# Shaping an antibody Fv against a Cytophagales RNA-binding protein

An aspartate sits in a loop of the target, an RNA-binding protein from Cytophagales, and the starting antibody Fv gathers its CDR-H3 around it.

Target sequence: MEKFTLQKDEDFIQLNDLMKVLNWVGSGGEAKQIILSEQVTVNGSIEMRVRRKLHSGDKVQWGDLSAEIS

Starting design: VH: EVQLQESGPSLVKPSQTLSLTCSVTGDSVTSAQRSWIRKFPGNKLEYMGYINLNGSTFYHPSLKSRISITRDTSKNQYYLQLNSVTTEDTATYYCASIQKGVWGAGTTVTVSS VL: DIVLTQSPATLSVTPGDSVSLSCRASQSIFSLLHWYQQKSHESPRLLIKYASQSVSGIPSRFSGSGSGTDFTLSINSVETEDFGMYFCQQLLSRLFTFGGGTKLEIK

Backbone model:
């Protein structure tokens, strides 16, 4: 499980942005299509909201890729 | 590094159930999507399905009536069951990580009388 | 289902030739495509991830290009160890389908 640390002045990162920053995808369009295809979970539940706000402690998973927000 | 290793019988009789085990090391079986893939004689690859982190499954539509993918967290393993096999299920079976492109060594299963 | 069509089915070349293998998707898959090599009695080896990204430990003579529906694996100056099967796989849909493969063989 990869760790992602929020910037000191940020309370969250959006799901689509996280997937791009971690290089899980190359674009926001790719992130969107993967999320809408029911492939991404947040805290173990399928997440369909492309811009879902992720806070410290949230766990994100796409297939065999995963990250925790800290 | 995640490592995947298949095990199970190399010979299964028609109409029986094929049961295979994937042993996972370097990661928890529940921390990622866990997949099964098979390769037929003639080099055709078929994605069979997965079990996800939350235990939900997805199966190839043509296998949905006969396939089951399960896991055992205490053993750090996940499993393939394929019911009512025929000779057309003869293949090399792989467990795999799709996004990372990591595959087990594969196990060849022959379905024959 | 997303269908991946690989061509040619067989490609016969002399070591030192440069070649291109094609994978065409039935719908746009953006760049969500992996290329694999599989030699006899081995598991598939990831060569190129996400259409064009390099993979650690893979010789630089392998490169990938394309997006949308048309994808190419290029091998610059084929070596004898490169002969075998090549597959593409899409990652857009959860039915992670493969192409039918291209066999690269010695002429």
């Amino acid at each position: 499980m990869e760790k992602f640390t929020l910037q000191k002045d940020e309370d969250f990162i959006q799901l689509n942005d996280l997937m791009k920053v971690l290089n899980w995808v190359g674009s926001g369009g790719e992130a969107k299509q993967i999320i809408l295809s029911e492939q991404v979970t947040v805290n173990g539940s399928i997440e369909m909201r492309v811009r879902r706000k992720l806070h410290s402690g949230d766990k994100v998973q796409w297939g065999d890729l995963s990250a925790e927000i800290s | 590094e995640v490592q995947l290793q298949e095990s199970g019988p190399s010979l299964v009789k028609p109409s029986q159930t094929l049961s295979l085990t994937c042993s996972v090391t370097g990661d928890s079986v529940t921390s990622a999507q866990r997949s099964w893939i098979r390769k037929f004689p003639g080099n055709k690859l078929e994605y069979m399905g997965y079990i996800n982190l939350n235990g939900s499954t997805f199966y190839h539509p043509s296998l949905k009536s006969r396939i089951s993918i399960t896991r055992d967290t205490s053993k750090n393993q996940y499993y393939l069951q394929l019911n009512s096999v025929t000779t057309e299920d003869t293949a090399t079976y792989y467990c795999a990580s799709i996004q990372k492109g990591v595959w087990g060594a594969g196990t060849t299963v022959t379905v024959s009388s | 289902d997303i269908v991946l069509t690989q061509s040619p089915a067989t490609l016969s070349v002399t070591p030192g030739d440069s070649v291109s293998l094609s994978c065409r998707a039935s719908q746009s898959i953006f760049s969500l495509l992996h290329w694999y090599q599989q030699k006899s009695h081995e598991s598939p080896r990831l060569l190129i991830k996400y259409a064009s990204q390099s993979v650690s430990g893979i010789p630089s003579r392998f490169s990938g290009s394309g997006s949308g529906t048309d994808f190419t694996l290029s091998i610059n100056s084929v070596e004898t160890e490169d002969f075998g099967m090549y597959f593409c796989q899409q990652l857009l849909s959860r039915l992670f389908t493969f192409g039918g493969g291209t066999k690269l063989e010695i002429k």

That aspartate is D64. Binder residues are marked VH or VL and numbered sequentially along each chain; unmarked residues are the target's. Each mutant is compared with the template, the best design so far. Nothing here was made or assayed: structures and outcomes alike are computed.

## 1. VH N52S and VH L53H

Problem: In CDR-H2, VH N52 hydrogen-bonds to Q61 and VH L53 rests against it. Does the Fv bind better with VH N52S and L53H?

Solution: No, predicted binding is about the same, and the template stands. The serine has no lasting contact, but the histidine packs against Q61 and T41 and hydrogen-bonds to T41, while the VH S31 backbone bonds to Q61. Gains may offset losses.

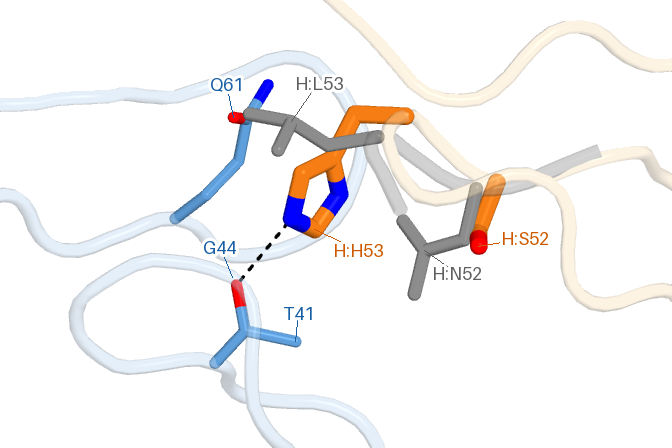
VH N52S and L53H near T41, G44 and Q61, with old side chains gray, new ones orange and target residues blue. Throughout, dashed lines are the polar contacts of just the one model drawn; some don't hold up in repeat predictions, and the text doesn't count them.

## 2. VH S97P and VL L92I

Problem: VH S97 lies against D64. In CDR-L3, VL L92 packs against Q33 and bonds through its backbone to Q39. Statement: VH S97P with VL L92I would impair recognition. True?

Solution: Not true; predicted recognition improves, and this becomes the template. The isoleucine keeps the leucine's contacts, while the proline only grazes D64. VH Q99 and K100 gain hydrogen bonds to the backbones of W62 and D64, respectively, though some nearby packing is lost. Proline may brace CDR-H3, but this pair cannot assign credit.

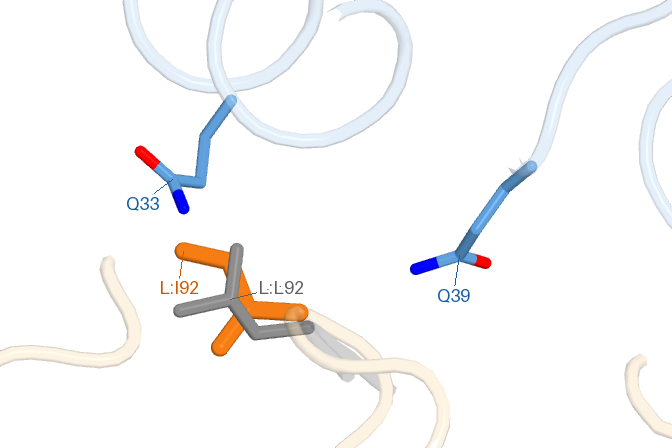
VL L92I with Q33 and Q39.

## 3. VH K100N

Problem: VH K100 packs against D64 and hydrogen-bonds to it. What does VH K100N do to binding?

Solution: Nothing, by prediction, so the template stays. Asparagine loses the bond to D64's backbone but keeps the packing and the bond from its own backbone. The positive charge seems dispensable.

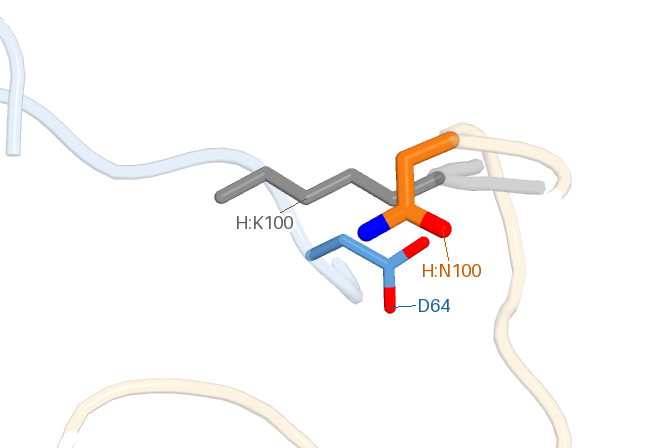
VH K100N beside D64.

## 4. VH N54R and VL S31A

Problem: VH N54 brushes G44 and S45, and the VL S31 backbone bonds to E30. Is VH N54R with VL S31A deleterious to binding?

Solution: Yes, severely so in the prediction, and both are dropped. The Fv finds no reliable placement, leaving no contacts to interpret. Arginine may be too bulky here, but either change could be responsible.

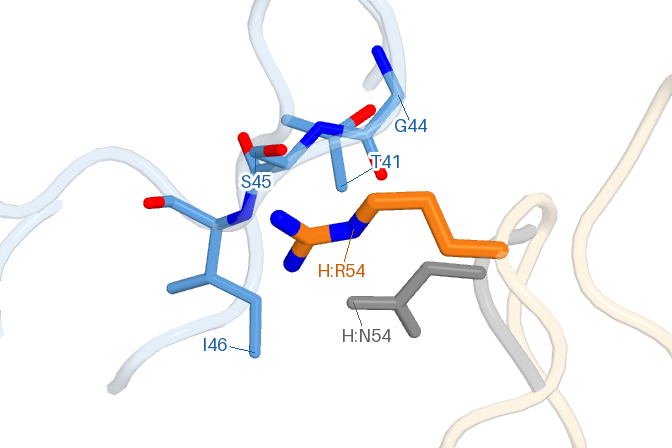
VH N54R, overlaid on the template's pose, with T41, G44, S45 and I46.

## 5. VH L53M and VH P97A

Problem: VH L53 packs against Q61, and VH P97 grazes D64. Does the Fv bind better with VH L53M and P97A?

Solution: No, predicted binding is far worse, and the template stays. The Fv shifts: methionine meets T41 and I46, alanine has no stable contact, and VH Q33 and I98 lose their backbone bonds to G63 and D64. New bonds to E38 apparently cannot compensate. Losing proline may loosen the loop, though methionine could contribute.

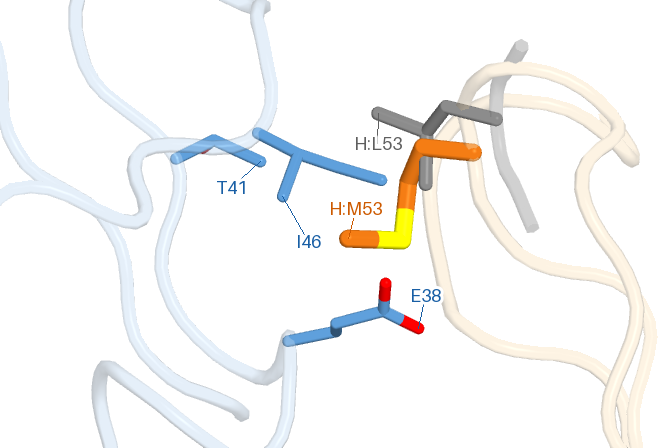
VH L53M with E38, T41 and I46, the template overlaid on the mutant's pose.

## 6. VH Q99L and VL S93Q

Problem: VH Q99 hydrogen-bonds to the backbones of W62 and D64 and packs against W62 and L65. VL S93 skims Q39. Statement: VH Q99L with VL S93Q would impair recognition. True?

Solution: True, predicted recognition is greatly impaired, and neither is kept. The Fv repositions, with leucine against Q39, the new glutamine making no steady contact, and VH Q33 trading G63 for E38. Leucine's side chain cannot hydrogen-bond, a plausible cause, though not isolated here.

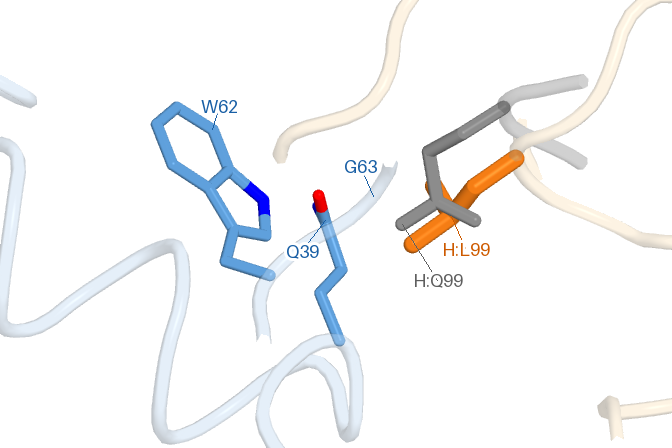
VH Q99L with Q39, W62 and G63, the template overlaid on the mutant's pose.

## 7. VH I98L

Problem: VH I98 bonds to D64 through its backbone. What does VH I98L do to binding?

Solution: Improvement is predicted, and this becomes the template. Leucine keeps the bond and adds packing against G63. Branching farther from the backbone probably lets it settle against the glycine.

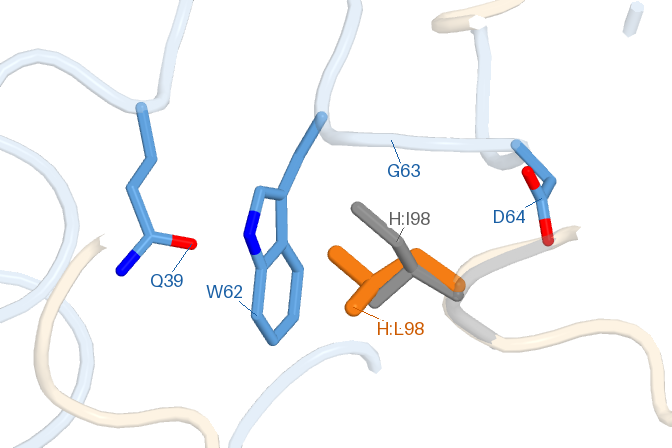
VH I98L with Q39, W62, G63 and D64.

## 8. VH Q99R

Problem: VH Q99 bonds to the W62 and D64 backbones and lies against L65. Is VH Q99R deleterious to binding?

Solution: Yes, strongly so in the prediction, and it is discarded. No dependable pose emerges. Despite the nearby acidic D64, a long, charged arginine seems unable to replace the neutral amide.

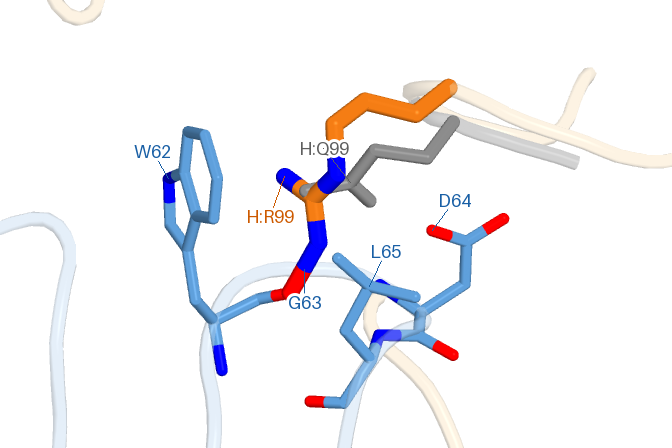
VH Q99R with W62, G63, D64 and L65.

## 9. VH Q99S

Problem: VH Q99 reaches the W62 and D64 backbones with its side chain. Does the Fv bind better with VH Q99S?

Solution: No, predicted binding is far worse, so glutamine stays. Serine retains only the bond from its own backbone to D64. Together with leucine and arginine, it suggests that both glutamine's length and its amide matter.

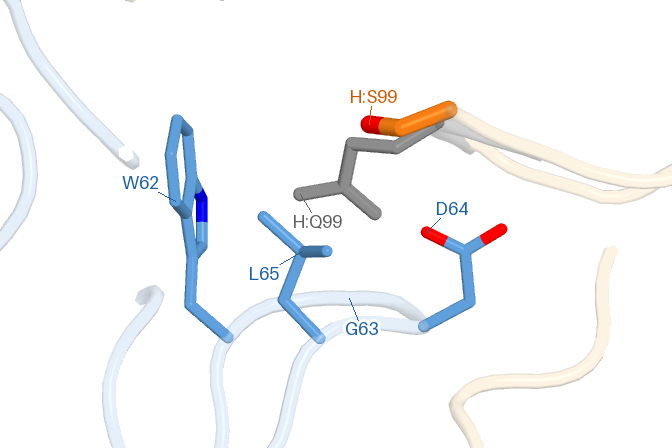
VH Q99S with W62, G63, D64 and L65.

## 10. VL F30H and VL I92Q

Problem: In CDR-L1, VL F30 covers the helix residues G29, E30 and Q33. VL I92 also packs against Q33, and its backbone bonds to S37 and Q39. Statement: VL F30H with I92Q would impair recognition. True?

Solution: True, predicted recognition is impaired, and the template stands. Histidine touches only Q33, while glutamine keeps the backbone bonds but loses the packing. Both are more polar, and thinner coverage of the helix is the likely cost.

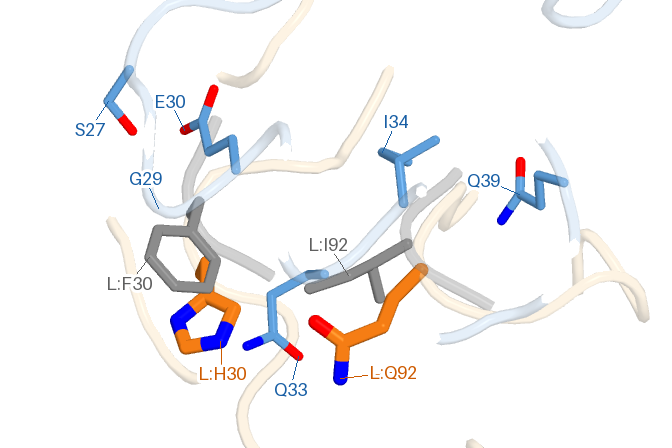
VL F30H and I92Q with S27, G29, E30, Q33, I34 and Q39.

## 11. VH P97S

Problem: VH P97 has only a glancing contact with D64. What does VH P97S do to binding?

Solution: Decline, a steep one by prediction, so proline stays. Serine packs against D64, but VH L98 loses its hold on G63 and D64, and VH Q99 loses its bond to W62 despite added packing. Proline probably shapes the loop for its neighbors, which also fits the alanine mutant.

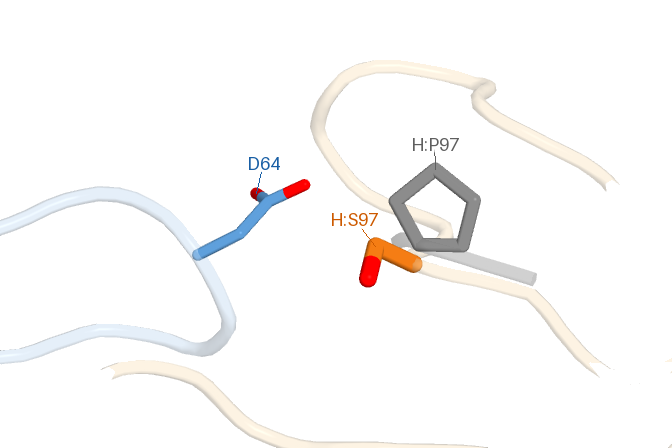
VH P97S beside D64.

## 12. VL Y50M and VL F96Q

Problem: In CDR-L2, VL Y50 leans on W62, while in CDR-L3, VL F96 leans on Q39. Is VL Y50M with F96Q deleterious to binding?

Solution: No, it is predicted to be neutral, and the template stays. Methionine brushes W24, V25 and E30, and glutamine grazes Q39. VH L98 now packs against W62, perhaps making up for the lost rings.

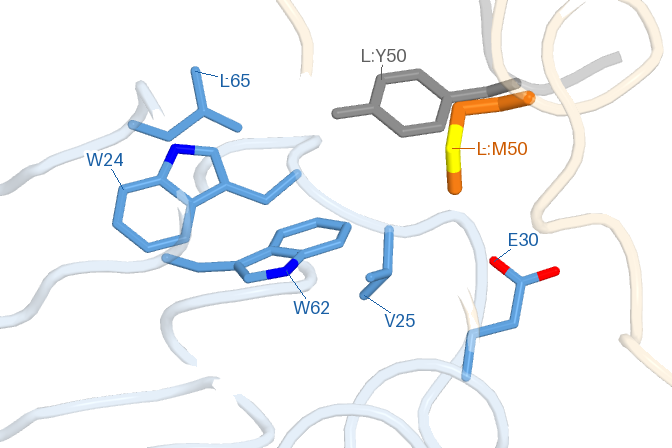
VL Y50M with W24, V25, E30, W62 and L65.

## 13. VL F30Y

Problem: VL F30 lies across G29, E30 and Q33. Does the Fv bind better with VL F30Y?

Solution: No, predicted binding is about the same, and phenylalanine stays. Tyrosine covers the same residues, so the ring seems to do the work and the hydroxyl adds little.

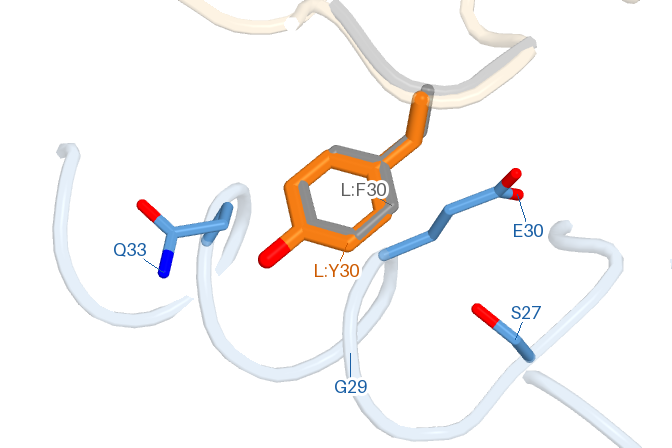
VL F30Y with S27, G29, E30 and Q33.

## 14. VH N52S

Problem: VH N52 now only skims T41, I46 and Q61. Statement: VH N52S alone would impair recognition. True?

Solution: True, predicted recognition is impaired, so asparagine stays. Serine makes no lasting contact, though such faint losses hardly explain the result. In mutant 1, the accompanying histidine may have compensated, but that template also differed.

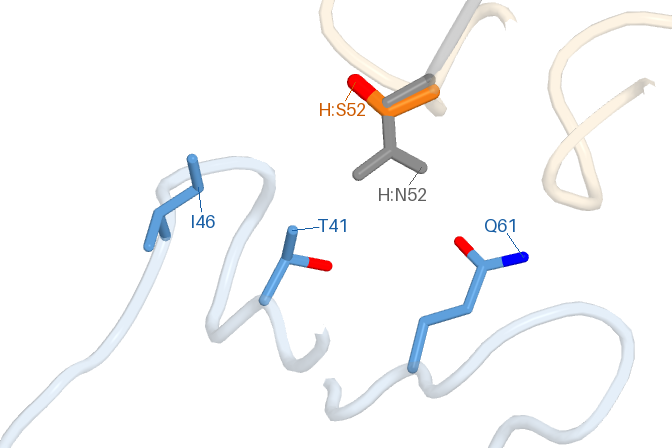
VH N52S with T41, I46 and Q61.

## 15. VL Y50K

Problem: VL Y50 packs against W62. What does VL Y50K do to binding?

Solution: Improvement is predicted, and this becomes the template. Lysine hydrogen-bonds to both the side chain and backbone of N23 and packs against W24. Its long stem and amino tip seem to suit this loop, offering bonds that methionine could not.

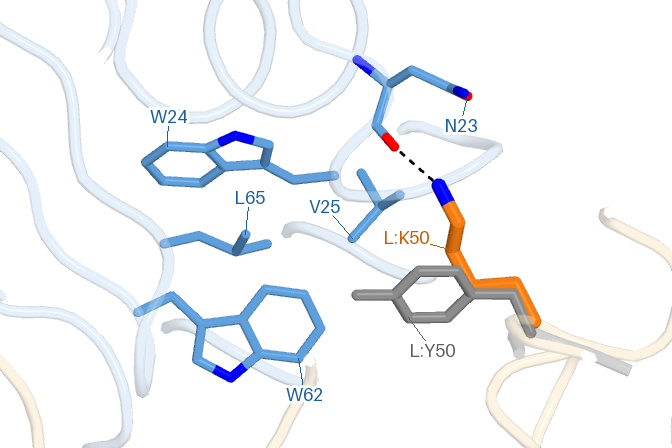
VL Y50K with N23, W24, V25, W62 and L65.

## What the target wants

The best design is mutant 15, carrying VH S97P and I98L with VL Y50K and L92I. It is predicted to bind far better than the start, with a confidently modelled interface.

Final design: VH: EVQLQESGPSLVKPSQTLSLTCSVTGDSVTSAQRSWIRKFPGNKLEYMGYINLNGSTFYHPSLKSRISITRDTSKNQYYLQLNSVTTEDTATYYCAPLQKGVWGAGTTVTVSS VL: DIVLTQSPATLSVTPGDSVSLSCRASQSIFSLLHWYQQKSHESPRLLIKKASQSVSGIPSRFSGSGSGTDFTLSINSVETEDFGMYFCQQLISRLFTFGGGTKLEIK

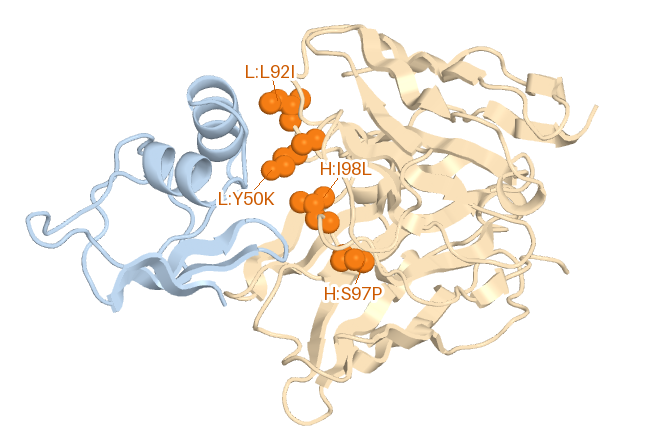
The final complex, with the target pale blue, the binder pale orange and side chains that differ from the start as orange spheres.

The predictions favor a firm grip on the target from W62 to L65: proline at VH 97, apparently to shape CDR-H3, leucine at VH 98 against G63, and glutamine at VH 99 bonding to the target's backbone. VH 100 accepts lysine or asparagine.

On the helix around E30 and Q33, they favor phenylalanine or tyrosine at VL 30 and a nonpolar side chain such as isoleucine at VL 92. Beside N23 and W24, they favor lysine at VL 50.

They argue against arginine or serine at VH 99, serine at VH 97, and serine alone at VH 52. VH N54R, L53M, P97A and Q99L, and VL S31A, S93Q, F30H and I92Q, fare poorly too, but only as members of pairs, so their individual costs remain uncertain.